Designing a minibinder for a clam L-xylulose reductase-like protein

The target is an L-xylulose reductase-like protein from Mercenaria mercenaria.

Target sequence: MEVPKDYLDKIVGANLFGTINAIQIIGSKMIAAKRPGSIVNVSSLVSLQAIPEYLPYTVTKCGVDMVTKQFALELGSRNIRVNSINPTLVLTENIKNFLASGDTRDKTFIERTPLQRAAEVREIVNPILYLLSDYSSMVSGTTNVIDGGLMSSIWLKW

Starting binder: RPLPYPEERREVLEEFGRRSDGLTIFLDALPPDPDDPDPDRPRLRLVIFLSDLDIFAEVAAEVAEERIELGVTEARFIYDDDDN

Predicted complex (target, then binder):
């Protein structure tokens, strides 16, 4: 198995370095201004579960989860919370197109999900809004799986 | 479905790579507005950083549309090639 360096650099740059850069730039402004806040990183279900052919995406999202924990630790005394969400397959327009094209990988995700469907965009947005708001004022350093029950069991179709 | 042959596999990996995402969303308090007669009125800012949009662009857009529910006075998008 070979992963071209340019491809690897793009995914690591976007998913991992981009997250670190965003927090360093914006978080440093929050710290300098002594402003409280909340940060939500978008990770993925695949930070917790390896899937064939998803390297380096899986590894970069695992890194995002650790970035969440590390910055939650370091920013907590400044009243800045840091959390990540870990969504499953989300019904964006691109995913709807893949399902219509007969892509079997996405169908397998749905078939193995206890709720028997992909997540709607709103179902990812709402947890983000909760984590940004004061309703979650004691929630920090967490990874929040939003997967319709997919990861909570070994579901076997007998 | 079995993996494609080596050249087709490269194309699949490159297409998946272009759909990578780095999405981080910030909500913080701004300094008081000097023109606001209530110096204690809170001002909130929503900042959304995106490094690749295809996978979660719709999520980011909908979070930005909910800024009224968060009590946000302004929202900004920052793309990875704008500030890095």

Every structure and binding outcome here comes from computation, not from experiment.

1. We begin with S20F, in a binder loop. Following this swap, the complex shows impaired predicted binding. Neither the starting design nor the variant settles reliably on the target, so contacts cannot tell us why.

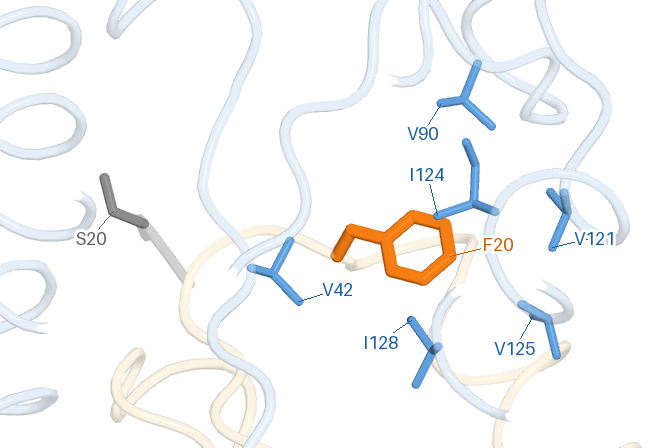
S20F, with the old binder overlaid on the new pose, the old side chain gray, the new one orange, and target residues including V42, I124 and I128 blue. Each close-up shows one of several predicted models, with close polar atoms joined by dashes; some don't hold up in repeat predictions, and the text doesn't count them.

2. Variant E58M, in the binder's second helix, is predicted to be affinity-lowering. An acid becomes a flexible hydrophobic residue, but the binder's placement is still too uncertain to explain the loss.

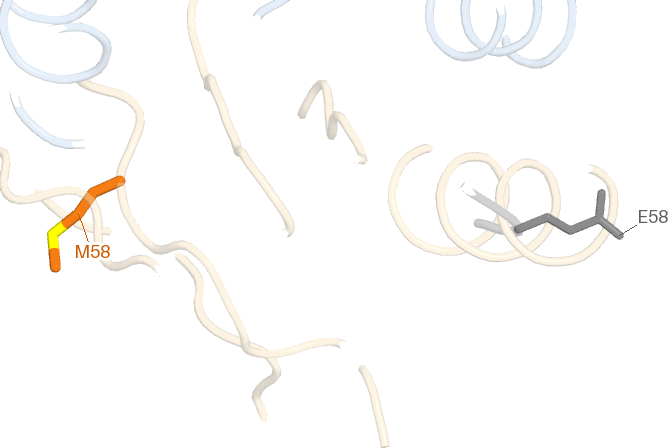
E58M, with the old binder overlaid on the new pose and no target residue near enough to draw.

3. E58S with E62M appears detrimental to modelled binding. The same helix gives up two negative charges, again without a dependable pose, and we cannot separate the swaps' effects.

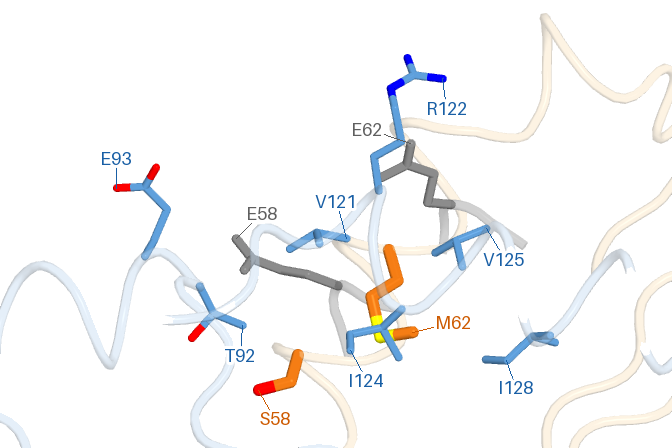
E58S and E62M, with target residues including T92, E93, V121 and R122.

4. F26M against the running best: the predicted advantage goes to the running best. The binder's first strand loses an aromatic ring, though we have no trustworthy contacts to interpret.

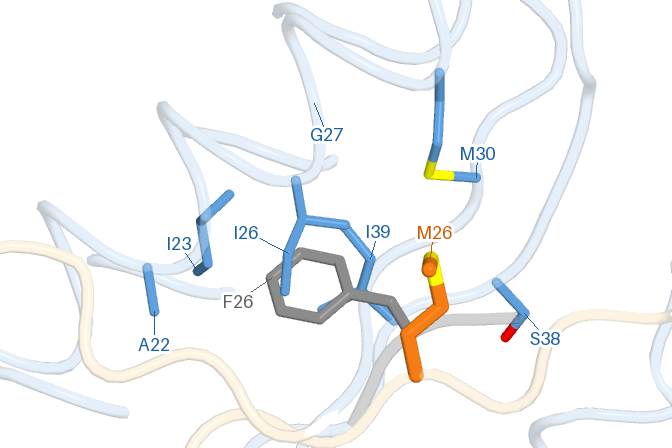
F26M, with target residues including A22, I23, I26 and M30.

5. Next come A29W, in the first strand, and F56D, in a loop. Computation places the pair below the running best, which is still the starting design. One position gains a ring and the other trades one for a charge, but the docking remains unresolved.

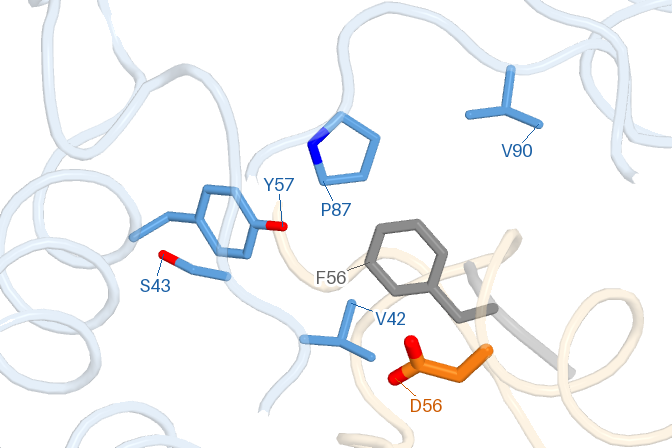
F56D, with target residues including V42, Y57 and P87.

6. Versus the running best, the A29P variant is predicted to be the stronger binder. Now we have a pose to read: binder P29 rests against target P36 and makes a backbone hydrogen bond to target R35. Proline restricts the backbone, and may hold this part of the strand in a shape that suits the target's loop. We carry A29P forward.

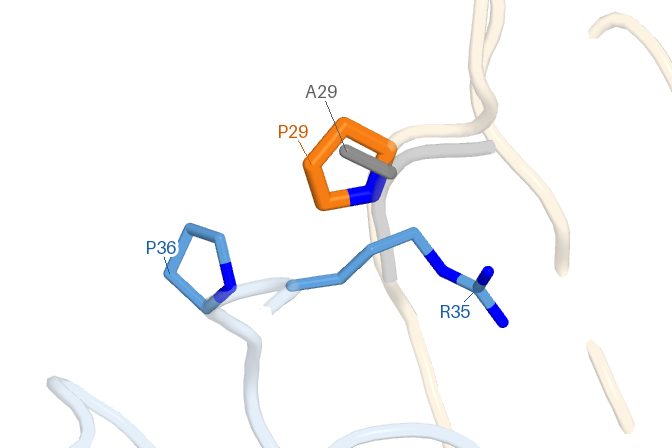
A29P, with target residues R35 and P36.

7. Following E66R, in the second helix, the complex shows improved predicted binding. The glutamate only leans on target L129. Arginine keeps that contact, reaches target V125 and hydrogen-bonds to N126, while binder L70 gains contact with target S133. A long aliphatic stem ending in hydrogen-bond donors plausibly suits this partly hydrophobic, partly polar helix. E66R joins the running best.

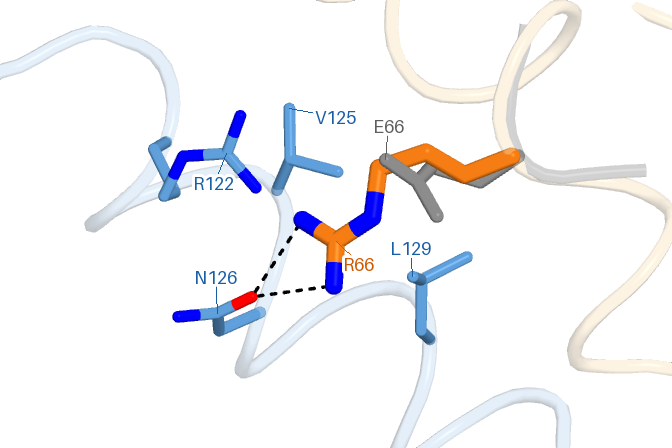
E66R, with target residues R122, V125, N126 and L129.

8. Variant G17E, in the first helix, is modelled as roughly affinity-preserving. Glycine has no lasting target contact, whereas glutamate lies against target Y7, and binder D21 gains a hydrogen bond to target N15. The extra contacts bring no clear benefit, so G17 stays.

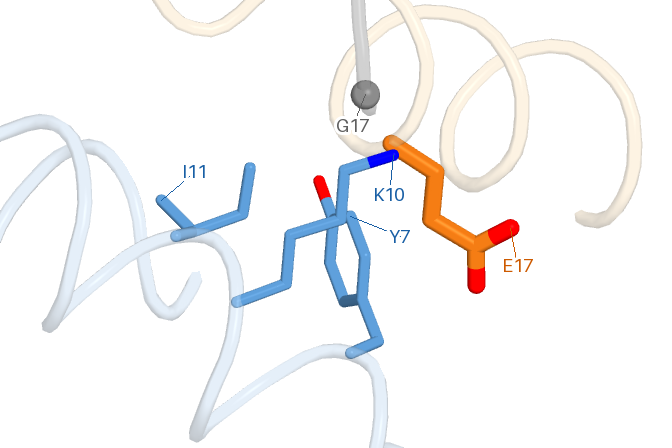
G17E, with target residues Y7, K10 and I11.

9. L27I with L30P appears detrimental to predicted binding. In the first strand, binder L27 pairs its backbone with target S38 and nestles against target L132. Isoleucine loses that hydrogen bond and only grazes L132, while loop position 30 just brushes target R35 either way. The binder shifts, parting its F16 from target Y54 and its F26 from target A22 and I23. Disturbed strand pairing is a likely cause, but either swap could be responsible.

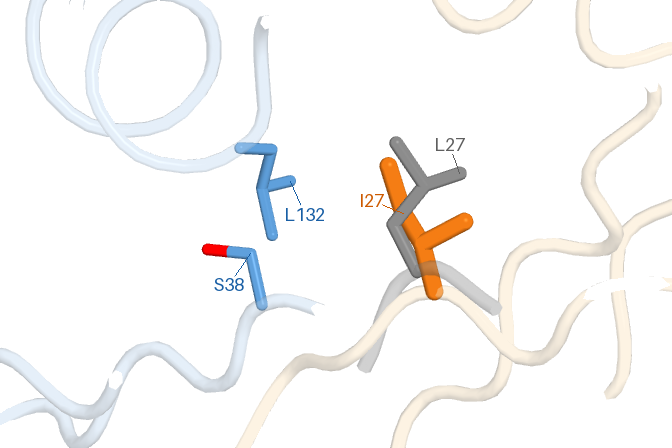
L27I, with target residues S38 and L132.

10. L70R against the running best: a large predicted advantage to the running best. From the second helix, leucine touches target L129, L132 and S133; with arginine, the binder has no reliable placement. This largely hydrophobic patch probably accommodates a charge poorly.

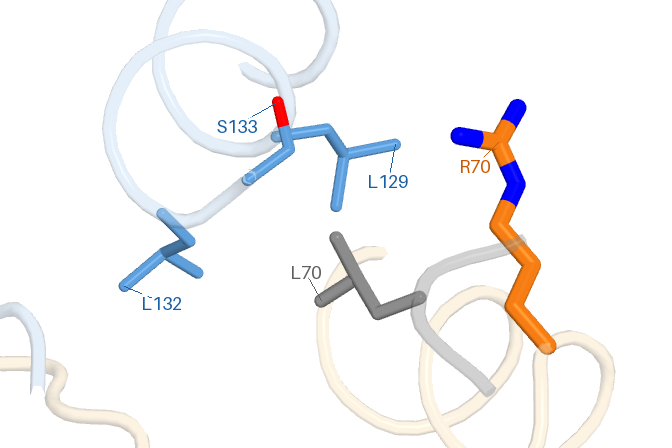
L70R, with the variant overlaid on the earlier pose beside target L129, L132 and S133.

11. For P29I with F56S, computation places the variant far below the running best. Binder P29 sits against target R35 and P36, and binder F56 against target V42 and P87. After the swaps, the pose becomes uncertain. Losing the proline's rigidity, the aromatic packing or both could account for it.

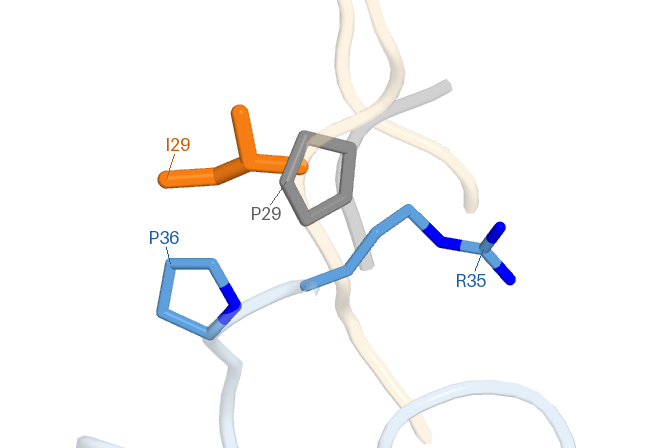
P29I, with target residues R35 and P36.

12. Versus the running best, the F56N variant is expected to bind about equally well. Where the ring meets target V42 and P87, asparagine only skims V42. Binder R19 and F49 gain contacts with target Y54 and G18, respectively, while binder S51 loses its hydrogen bond to the backbone of target A14. We keep F56, but its ring seems dispensable here, which casts suspicion on P29I in the previous variant without isolating it.

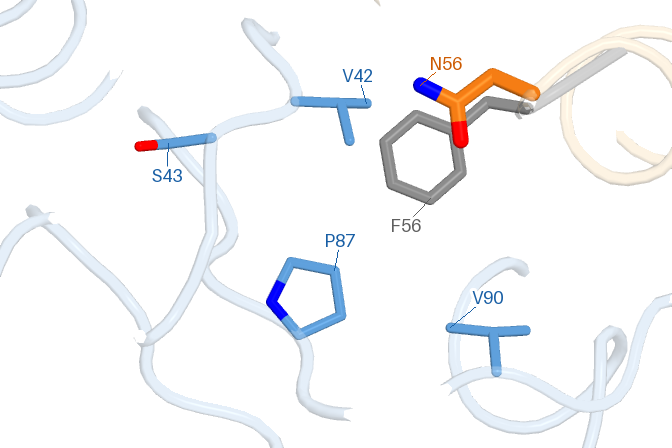
F56N, with target residues V42, S43, P87 and V90.

13. Following L27W, the modelled complex shows impaired binding. Tryptophan preserves the backbone bond to target S38 and the contact with L132, and also presses on S38. Yet the binder moves, separating its S51 from target A14 and its E62 from target V121. The large ring may fit only at the expense of packing elsewhere.

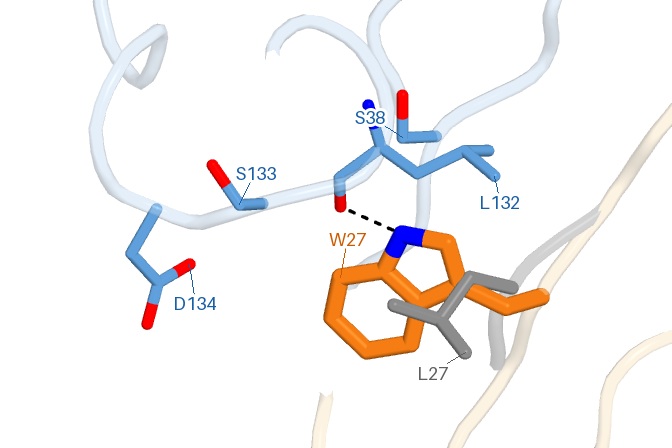
L27W, with target residues S38, L132, S133 and D134.

14. The variant combining L27F and E62W is predicted to be sharply affinity-lowering. Beforehand, binder L27 meets target S38 and L132, and binder E62 lies along target V121, R122 and V125. Afterward, no convincing pose emerges. Crowding is a reasonable guess, though we cannot assign it to either ring alone.

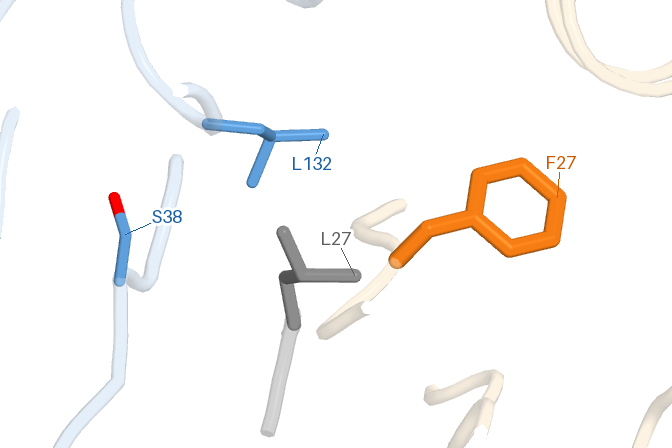
L27F, with target residues S38 and L132.

15. V59L, in the second helix, appears largely inconsequential for predicted binding. Valine touches target I124, and the longer leucine also reaches I128, but binder F56 loses contact with target P87. The gain and loss may cancel, and V59 stays.

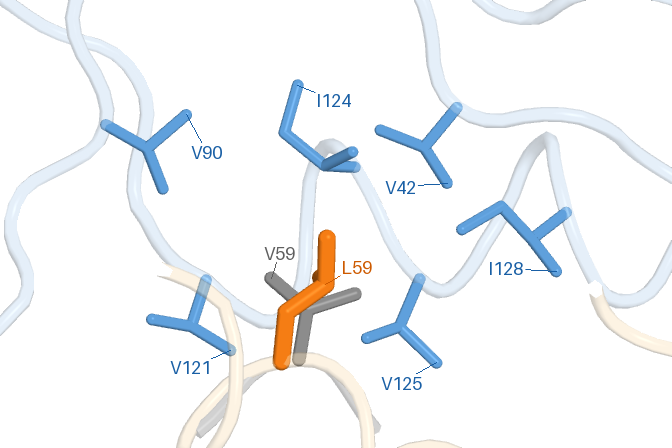
V59L, with target residues including V42, I124 and I128.

16. G22P with D80F, both in binder loops, against the running best: a large predicted advantage to the variant. Position 22 exchanges a backbone hydrogen bond to target N15 for packing against target A14. At position 80, an aspartate that scarcely reaches target G18 and N21 becomes a ring covering G13, A14 and G18. Elsewhere, binder F16 trades target Y54 for K10, binder D21 gains a backbone hydrogen bond to target K61, binder P29 reaches target A33, and binder S51 lets go of A14. Glycine and alanine leave a flat helix surface that probably welcomes a ring, and proline may steady its loop. We carry both swaps forward, without knowing each one's share.

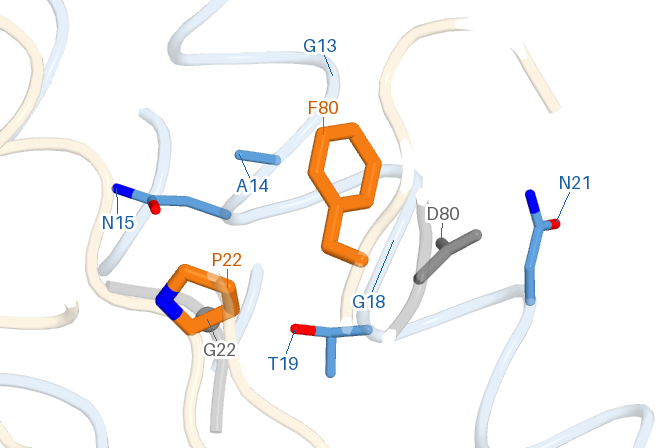
G22P and D80F, with target residues including G13, A14, N15 and G18.

17. Computation places I25F, in the first strand, far below the running best. Phenylalanine retains isoleucine's backbone pairing with target V40 and its contacts with I128 and L132, and adds packing against V40 and V42. But the pose moves. Binder P31 and E58 pick up target R35 and V121, respectively, while binder F16 leaves target K10, and binder R19 and D21 lose their backbone hydrogen bonds to target N15. The ring may act as a wedge, gaining local contacts while displacing others.

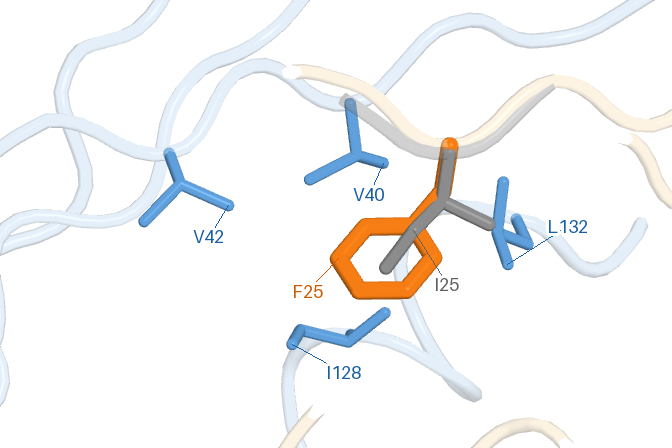
I25F, with target residues V40, V42, I128 and L132.

18. Versus the running best, the variant with F16H and D28E is predicted to bind about as well. In the first helix, histidine replaces packing against target K10 and I11 with a hydrogen bond to target E53. Either acid at strand position 28 touches target M30. Binder R18 gains contact with target I11 and a hydrogen bond to the backbone of target E2. However, binder L30 loses its backbone bond to target R35, and binder R76 approaches the similarly charged target K29. These changes may balance out, and neither swap is kept.

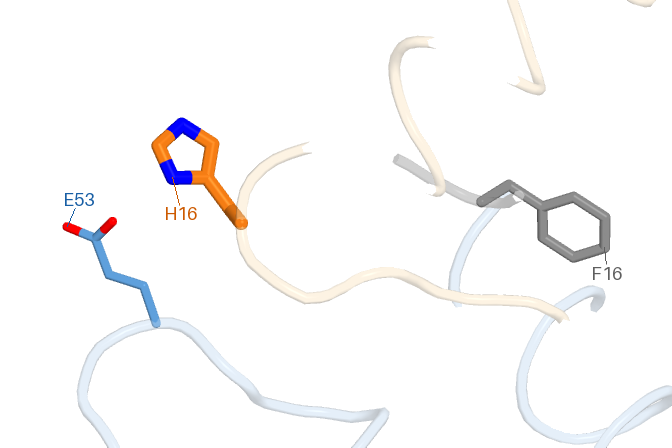
F16H, with the old binder overlaid on the new pose beside target E53.

The best design overall carries G22P, A29P, E66R and D80F. It has a confidently modelled interface and is predicted to bind far better than the starting design.

Final binder: RPLPYPEERREVLEEFGRRSDPLTIFLDPLPPDPDDPDPDRPRLRLVIFLSDLDIFAEVAAEVAERRIELGVTEARFIYFDDDN

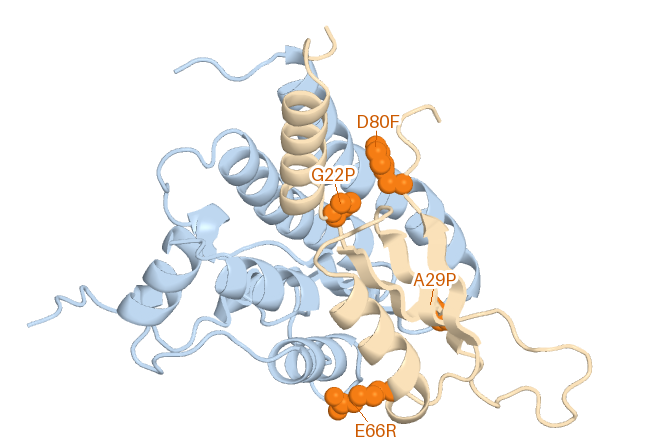
The final complex, with the target pale blue, the binder pale orange and the side chains changed from the start as orange spheres.

So what does this target want? The predictions favor a binder strand whose L23, I25 and L27 pair backbone to backbone with target V42, V40 and S38, with binder F26 lying against the target helix around A22, I23 and I26. Alongside, the binder's second helix covers the target's V121 to S133 stretch through V59, E62, V63, R66 and L70. Arginine is favored at 66, where it finds a hydrogen-bond partner, while leucine is much preferred to it at 70.

Around the strand, the predictions favor proline at binder position 29, and proline at 22 together with phenylalanine at 80. Binder D21 and D82 add modelled salt bridges to target K61 and K10, though neither was varied. Binder positions 17, 56 and 59 tolerate the single swaps tried, as do 16 and 28 when changed together.

Finally, the predictions argue against aromatic bulk at binder positions 25 and 27, where isoleucine and leucine fare better, and against methionine in place of F26. Extra local contacts seem to be worth little when they move the rest of the binder out of place.